Interviewer: The target is the putative mRNA interferase YoeB: MYEVIPTKQALEDIESFRRAGDKASLKKIYALIEELYEHPYTGTGKPEPLKDNWSGYWSRRINKKDRLIYAVEEERVIVTVVQAKEHYGDK

The starting nanobody, numbered sequentially along its chain, is: QLQLVESGGGLVQAGGSMRLSCAASGSIINKSMGWHRQAPGKQRELVAAIILGFTDYDDSVKGRFTISRDNTKNTVYLQMNSLKVEDTAVYYCARLLLDDDDDDWYWGQGTQVTVSS

A model of the two together, with the target as the first chain:
Amino acid sequence: MYEVIPTKQALEDIESFRRAGDKASLKKIYALIEELYEHPYTGTGKPEPLKDNWSGYWSRRINKKDRLIYAVEEERVIVTVVQAKEHYGDK
Amino acid sequence: QLQLVESGGGLVQAGGSMRLSCAASGSIINKSMGWHRQAPGKQRELVAAIILGFTDYDDSVKGRFTISRDNTKNTVYLQMNSLKVEDTAVYYCARLLLDDDDDDWYWGQGTQVTVSS
């Protein structure tokens, strides 16, 4: 069983969905986090490894445009959630 | 059969504190648990959520409310400090149920919290 730790960016992203009243995205985020504790590489949201600048990270779909991005440290049994929203200007 | 039983609600003066409890009939380990509230004339809104080491709070309650759990008692708590009149609502314990096509909250019966000025 993994420990799941959000970064400051991930927390800010989740807060933005709450402020927008996007209850569906929030529910999906919580469901995905529940899965990450038990099986970070499989489950809903089309888990897939990322490439290029995001090599070593994984993604899961939250909605049409936003992804939950996370890293798995198998040695420490830790999943770090790094963001939960698409950031167009920061790519 | 999953049952969520809230307790601890009642009347409290503004500035006061109150602790809500939610007893679950089954294990809540690694489950998404939360507290929601519904004020008169408003939609039900998420107040706080907890999944083991992850917590999330609505902006209106950050710094005042704390969600926690006791896995040995299958109980989730909401410690509410510095209560305001606008915190008056029915508070629902909830567990997120994962379904193949749809995730949704399963609600308890609710407990009334009334904050008087």

None of these binders has been made or tested; structures and outcomes alike are predictions.

Is this binder improved by arginine in place of Asn30 and isoleucine in place of Phe54?

Designer: It appears not; predicted binding worsens. Binder Asn30 originally touches target Met1, while Phe54 rests against target Pro6, Leu11, Ile14, Tyr30 and Ile33. Isoleucine may cover that hydrophobic patch less fully, but the variant has no reliable placement.

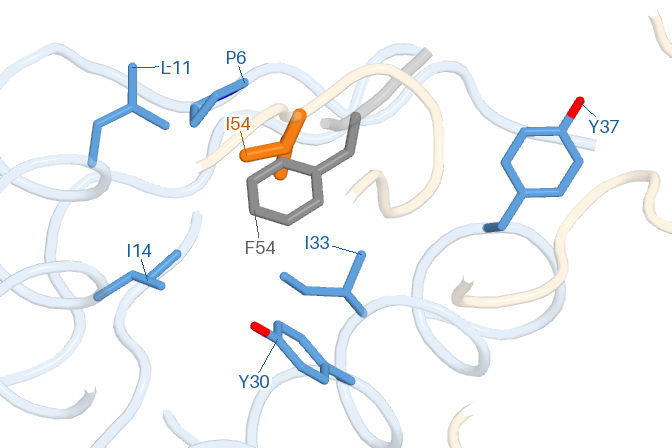
Isoleucine (orange) in place of Phe54 (gray), with target residues including Pro6, Ile14, Tyr30 and Ile33 (blue). Dashes in these pictures mark polar contacts in a single prediction; the description keeps to bonds found in a majority of the models.

Interviewer: Would threonine in place of both Lys31 and Asp56 leave binding unaffected?

Designer: No, predicted binding drops. Binder Lys31 and Asp56 form salt bridges with target Glu34 and Arg18, respectively. The new contacts are uncertain, but neutral threonine cannot supply either charge.

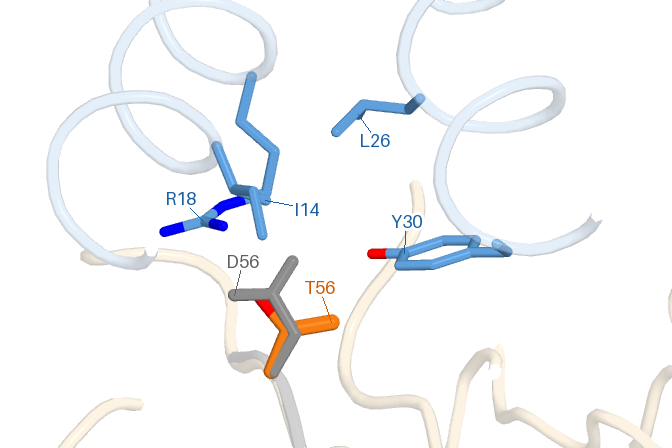
Threonine in place of Asp56, overlaid on the earlier pose beside target Arg18 and Tyr30.

Interviewer: How would the binder fare with leucine in place of Asn30 and methionine in place of Phe54?

Designer: It is predicted to do worse than the start, and its position is unclear. Flexible methionine may suit the hydrophobic patch less well than a flat ring, though position 30 changes too.

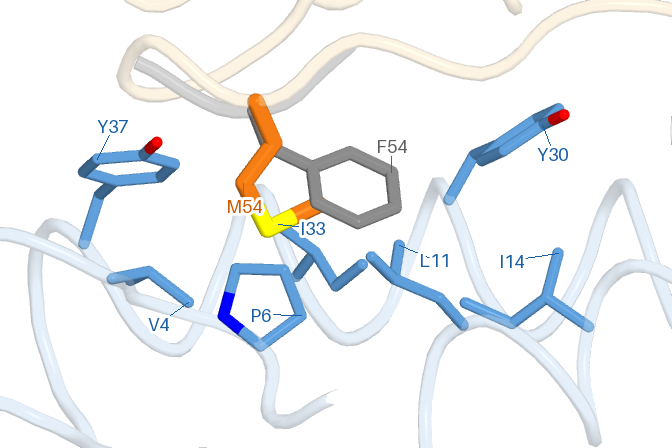
Methionine in place of Phe54, overlaid on the earlier pose near target Pro6, Ile14 and Ile33.

Interviewer: Is it improved by histidine in place of Ser32 and leucine in place of Asp56?

Designer: Apparently not; modelled binding weakens. Binder Ser32 hydrogen-bonds to target Glu34 and the backbone of target Tyr30. Histidine might crowd that spot, and leucine lacks aspartate's charge, but no dependable structure confirms either explanation.

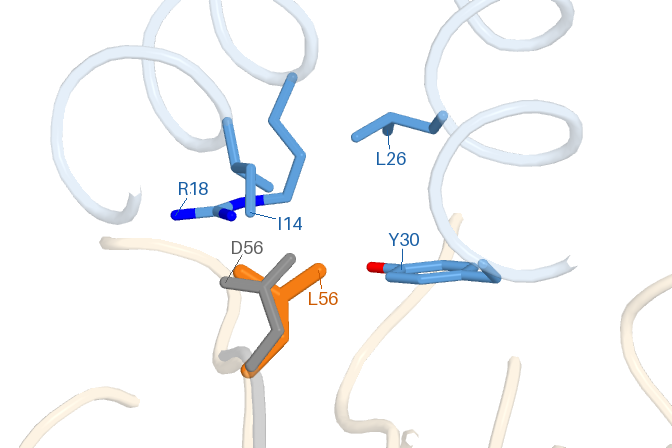
Leucine in place of Asp56, overlaid on the earlier pose near target Ile14, Arg18 and Tyr30.

Interviewer: Is it true that arginine in place of Lys31 and isoleucine in place of Asp56 would leave binding unaffected?

Designer: No, binding is expected to drop. Arginine keeps the positive charge, while isoleucine cannot reproduce aspartate's bonds to target Arg18 and Tyr30. The new arrangement is unresolved, and either mutation could be responsible.

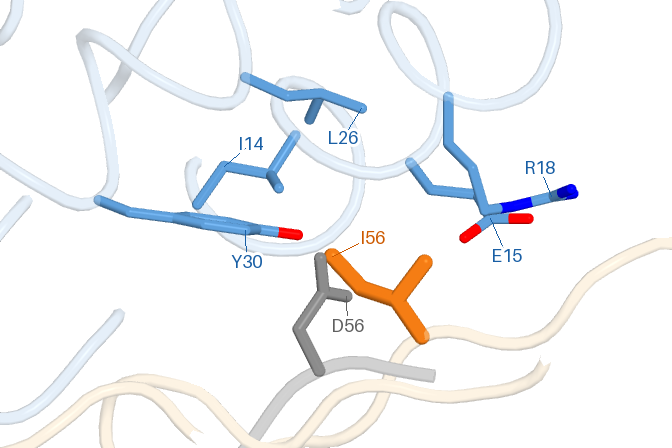
Isoleucine in place of Asp56, near target Ile14, Glu15, Arg18 and Tyr30.

Interviewer: Were it to carry alanine in place of Ser32, isoleucine in place of Asp56 and proline in place of Leu98, how would it fare?

Designer: Better than the start, by prediction, making this the best design so far. The binder shifts. Its Ala32 lies against target Tyr30 and makes a backbone hydrogen bond to Glu34, while its Ile56 trades polar bonds for packing against target Ile14 and Tyr30. Binder Pro98 gives up leucine's contacts with target Ala31 and Glu34. Since Ile56 also appears in the previous design, its effect may depend on the accompanying mutations.

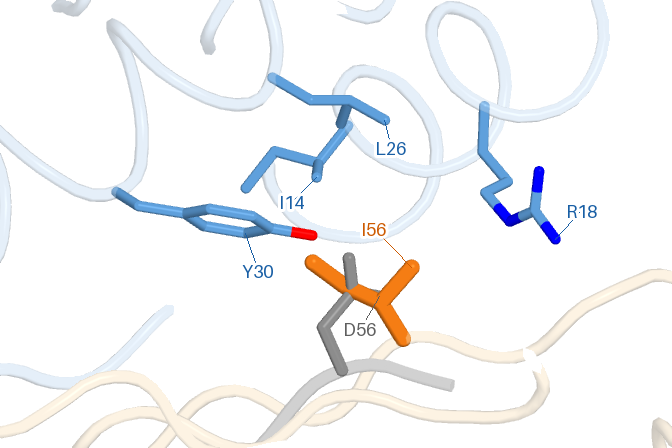
Isoleucine in place of Asp56, near target Ile14, Arg18, Leu26 and Tyr30.

Interviewer: Is that design improved by arginine in place of Lys31, leucine in place of Phe54 and asparagine in place of Ile56?

Designer: It appears not; predicted binding falls sharply. Binder Lys31 only grazes target Glu34 here, but Phe54 and Ile56 both cover target Ile14. Shrinking one and making the other polar may undo that packing, though the new contacts are unknown.

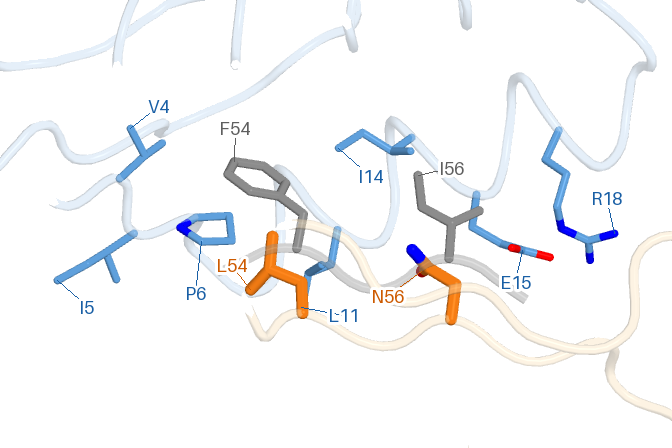
Leucine in place of Phe54 and asparagine in place of Ile56, near target Val4, Pro6, Ile14 and Arg18.

Interviewer: Would phenylalanine in place of Gly53 and isoleucine in place of Asp58 leave binding unchanged?

Designer: No, computed binding drops steeply, with no trustworthy structure. Binder Gly53 shares a backbone hydrogen bond with target Val4, which a bulky ring could disturb. Isoleucine also removes the charge that pairs binder Asp58 with target Arg18.

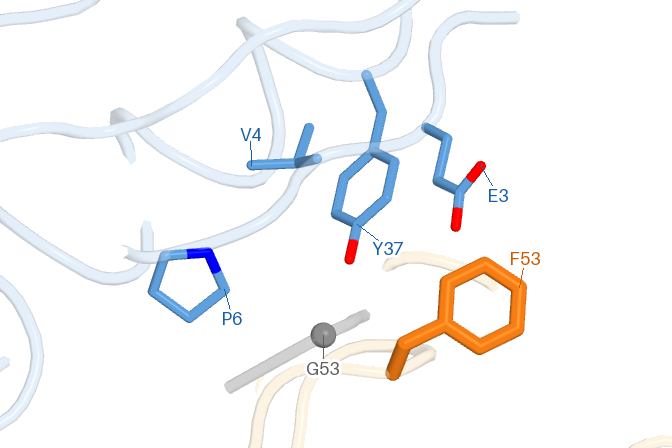
Phenylalanine in place of Gly53, near target Glu3, Val4, Pro6 and Tyr37.

Interviewer: How would it fare with methionine in place of Ile29, isoleucine in place of Ala32 and leucine in place of Ile51?

Designer: The prediction is far worse than the best design so far. Binder Ile29 only brushes target Tyr37, whereas Ala32 and Ile51 both meet target Tyr30 and Glu34. The variant cannot be placed reliably, but added bulk or altered branching may spoil that fit.

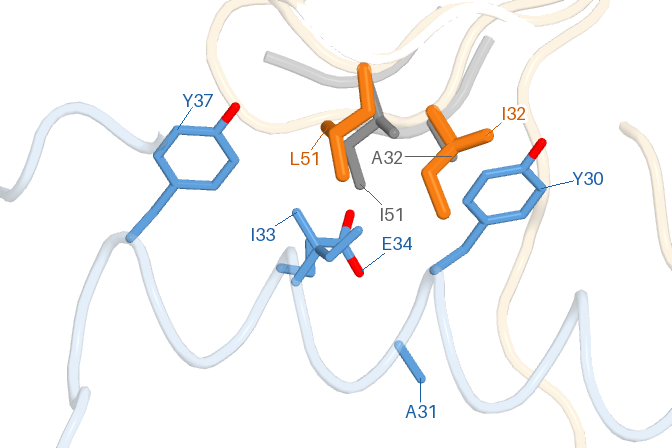
Leucine in place of Ile51 and isoleucine in place of Ala32, near target Tyr30, Ile33 and Glu34.

Interviewer: Is the binder improved by leucine in place of Ile56 and aspartate in place of Leu96?

Designer: It seems not; modelled binding is much weaker. Both original side chains lean on target Tyr30. Burying a charge against that ring could be costly, although the resulting geometry is uncertain.

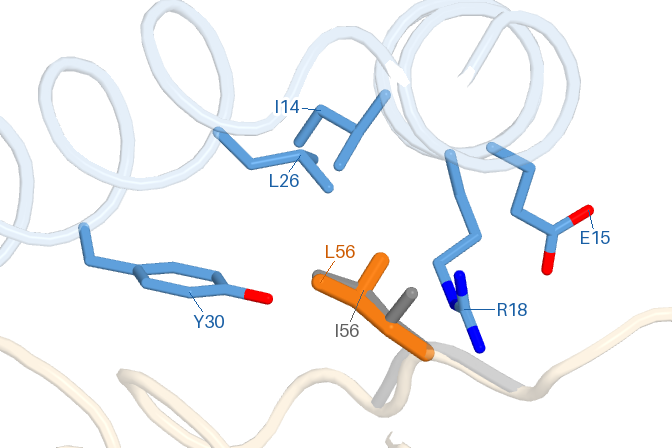
Leucine in place of Ile56, overlaid on the earlier pose near target Ile14 and Tyr30.

Interviewer: Would proline in place of Asn30 and threonine in place of Leu97 leave binding unaffected?

Designer: No, predicted binding drops. Binder Pro30 keeps the contact with target Tyr37 and adds Glu34, but Thr97 loses leucine's packing against target Lys27, Tyr30 and Ala31. That loss plausibly outweighs the gain.

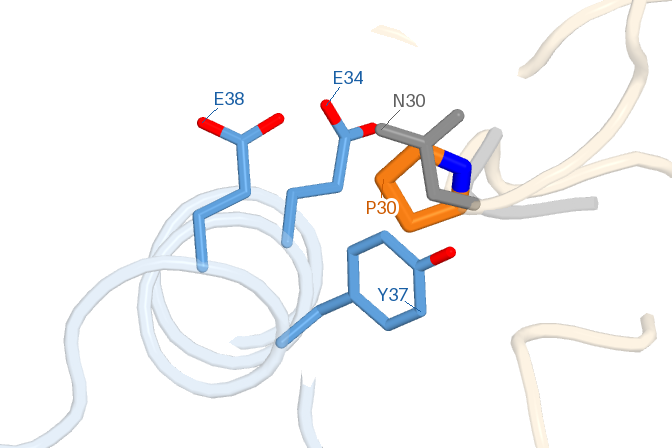
Proline in place of Asn30, near target Glu34, Tyr37 and Glu38.

Interviewer: How would it fare carrying tryptophan in place of Leu52, phenylalanine in place of Thr55 and valine in place of Asp58?

Designer: It is expected to do far worse, with no settled placement. Binder Leu52 sits against target Val4 and Tyr37, and Thr55 skims target Leu11 and Glu15. Large rings may not fit there, and valine cannot keep the salt bridge to target Arg18.

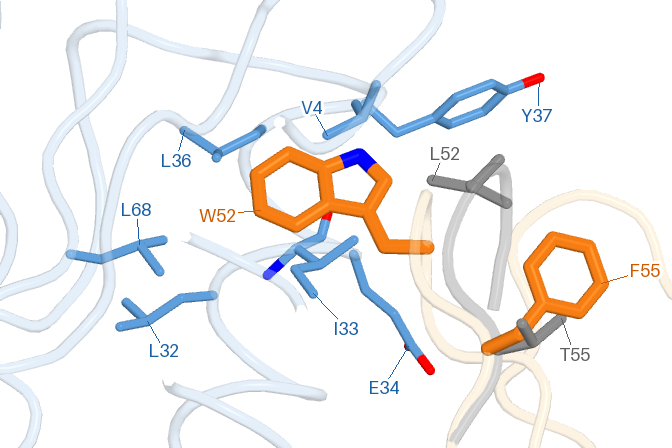
Tryptophan in place of Leu52 and phenylalanine in place of Thr55, overlaid on the earlier pose with target Val4, Ile33 and Tyr37.

Interviewer: Is it improved by glutamate in place of Ile51 and asparagine in place of Arg95?

Designer: Apparently not; computed binding worsens greatly. Binder Ile51 contacts target Tyr30, Ile33 and Glu34, and binder Arg95 forms a salt bridge with that glutamate. The new structure is doubtful, but adding a negative charge while removing a positive one could cause repulsion.

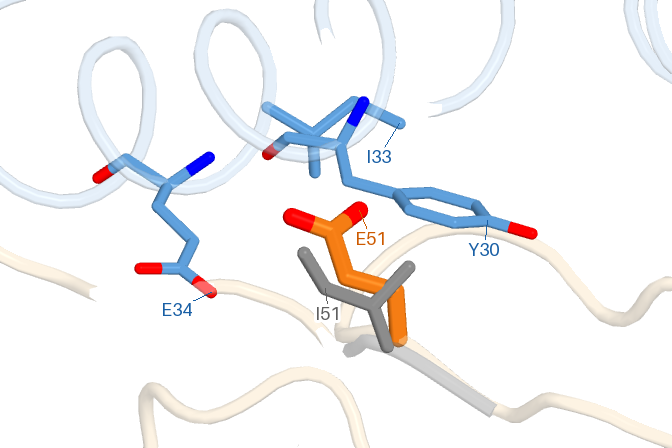
Glutamate in place of Ile51, overlaid on the earlier pose near target Tyr30, Ile33 and Glu34.

Interviewer: Would aspartate in place of Ile56 and valine in place of Asp103 leave binding unaffected?

Designer: No, predicted binding rises, and this becomes the best design so far. The binder shifts, and its Asp56 regains the salt bridge to target Arg18 and hydrogen bond to Tyr30. Binder Asp103 has no steady contact, whereas Val103 nestles against target Lys27 and Ala31, with a backbone hydrogen bond to the lysine. Either mutation, or both, may help.

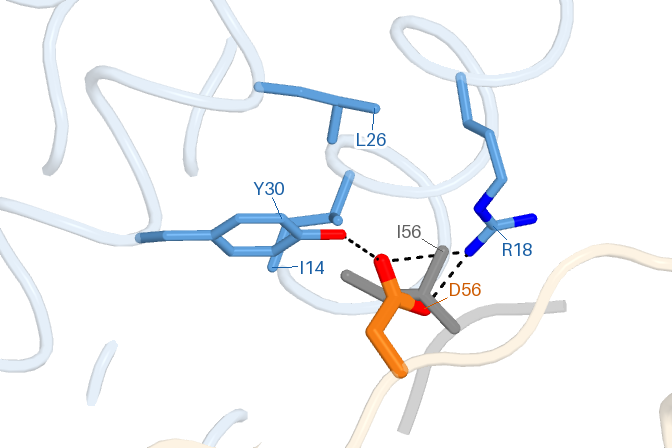
Aspartate in place of Ile56, near target Ile14, Arg18 and Tyr30.

Interviewer: How would that design fare with leucine in place of Ala49 and arginine in place of Leu52?

Designer: It is predicted to do better, so both mutations are kept. Binder position 49 still touches target Tyr30, and position 52 still touches target Met1 and Tyr37. Binder Gly53 loses a backbone hydrogen bond to target Tyr37, and binder Trp105 leaves target Tyr30. These contacts do not explain the gain.

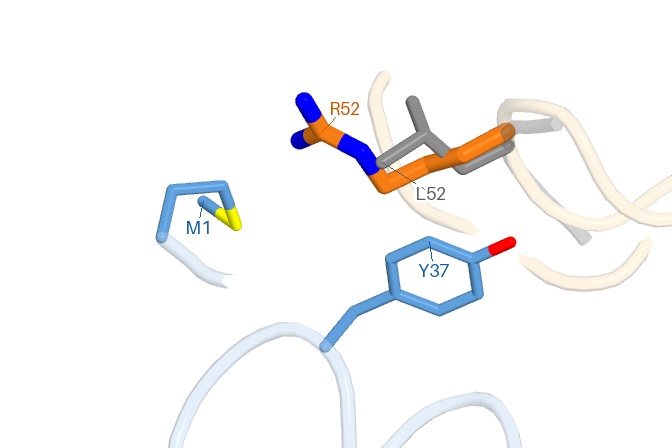
Arginine in place of Leu52, near target Met1 and Tyr37.

Interviewer: Is it improved by phenylalanine in place of Ala32 and tyrosine in place of Asp104?

Designer: It appears not; predicted binding is far weaker, and the binder's position is uncertain. A ring could disrupt binder Ala32's backbone hydrogen bond to target Glu34, while tyrosine forfeits Asp104's salt bridge with target Lys27.

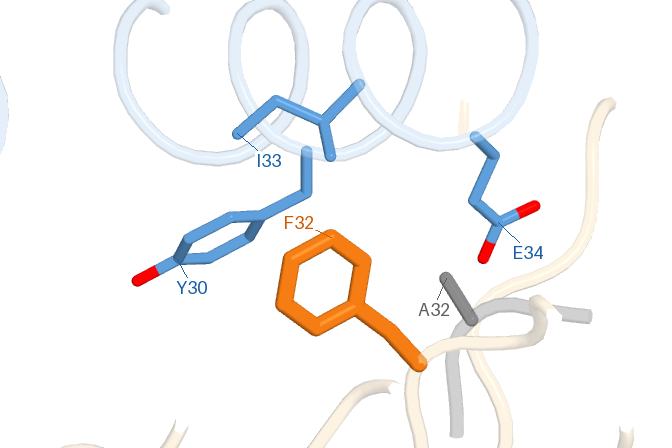
Phenylalanine in place of Ala32, near target Tyr30, Ile33 and Glu34.

Interviewer: Which design ranks best overall?

Designer: The one differing from the start by Ala32, Leu49, Arg52, Pro98 and Val103. It has a confidently modelled interface and is predicted to bind far better than the start: QLQLVESGGGLVQAGGSMRLSCAASGSIINKAMGWHRQAPGKQRELVALIIRGFTDYDDSVKGRFTISRDNTKNTVYLQMNSLKVEDTAVYYCARLLPDDDDVDWYWGQGTQVTVSS

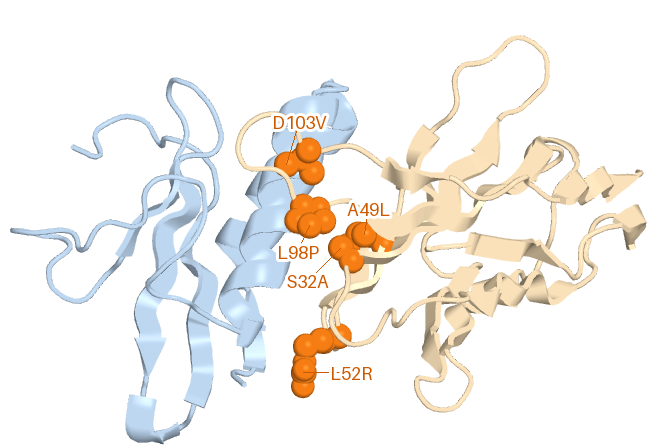
The final complex, with the target pale blue, the binder pale orange and side chains differing from the start as orange spheres.

Interviewer: What does this target want from a binder?

Designer: The predictions favor hydrophobic side chains around target Tyr30, supplied by binder Leu46, Leu49, Ile51, Phe54 and Leu96. The Phe54 ring also reaches target Pro6, Ile14 and Ile33, while binder Val103 covers target Lys27, Lys28 and Ala31. Complementary charges surround this core: binder Asp56 pairs with target Arg18, Asp59 with target Arg18 and Arg19, Lys62 with target Glu15, and Asp104 with target Lys27.

Because the mutations come in groups, single-position lessons remain inferences. Still, the predictions favor keeping binder position 32 small, and avoiding acidic residues at 51 and 96, bulky rings at 52, 53 and 55, and loss of the aromatic ring at 54.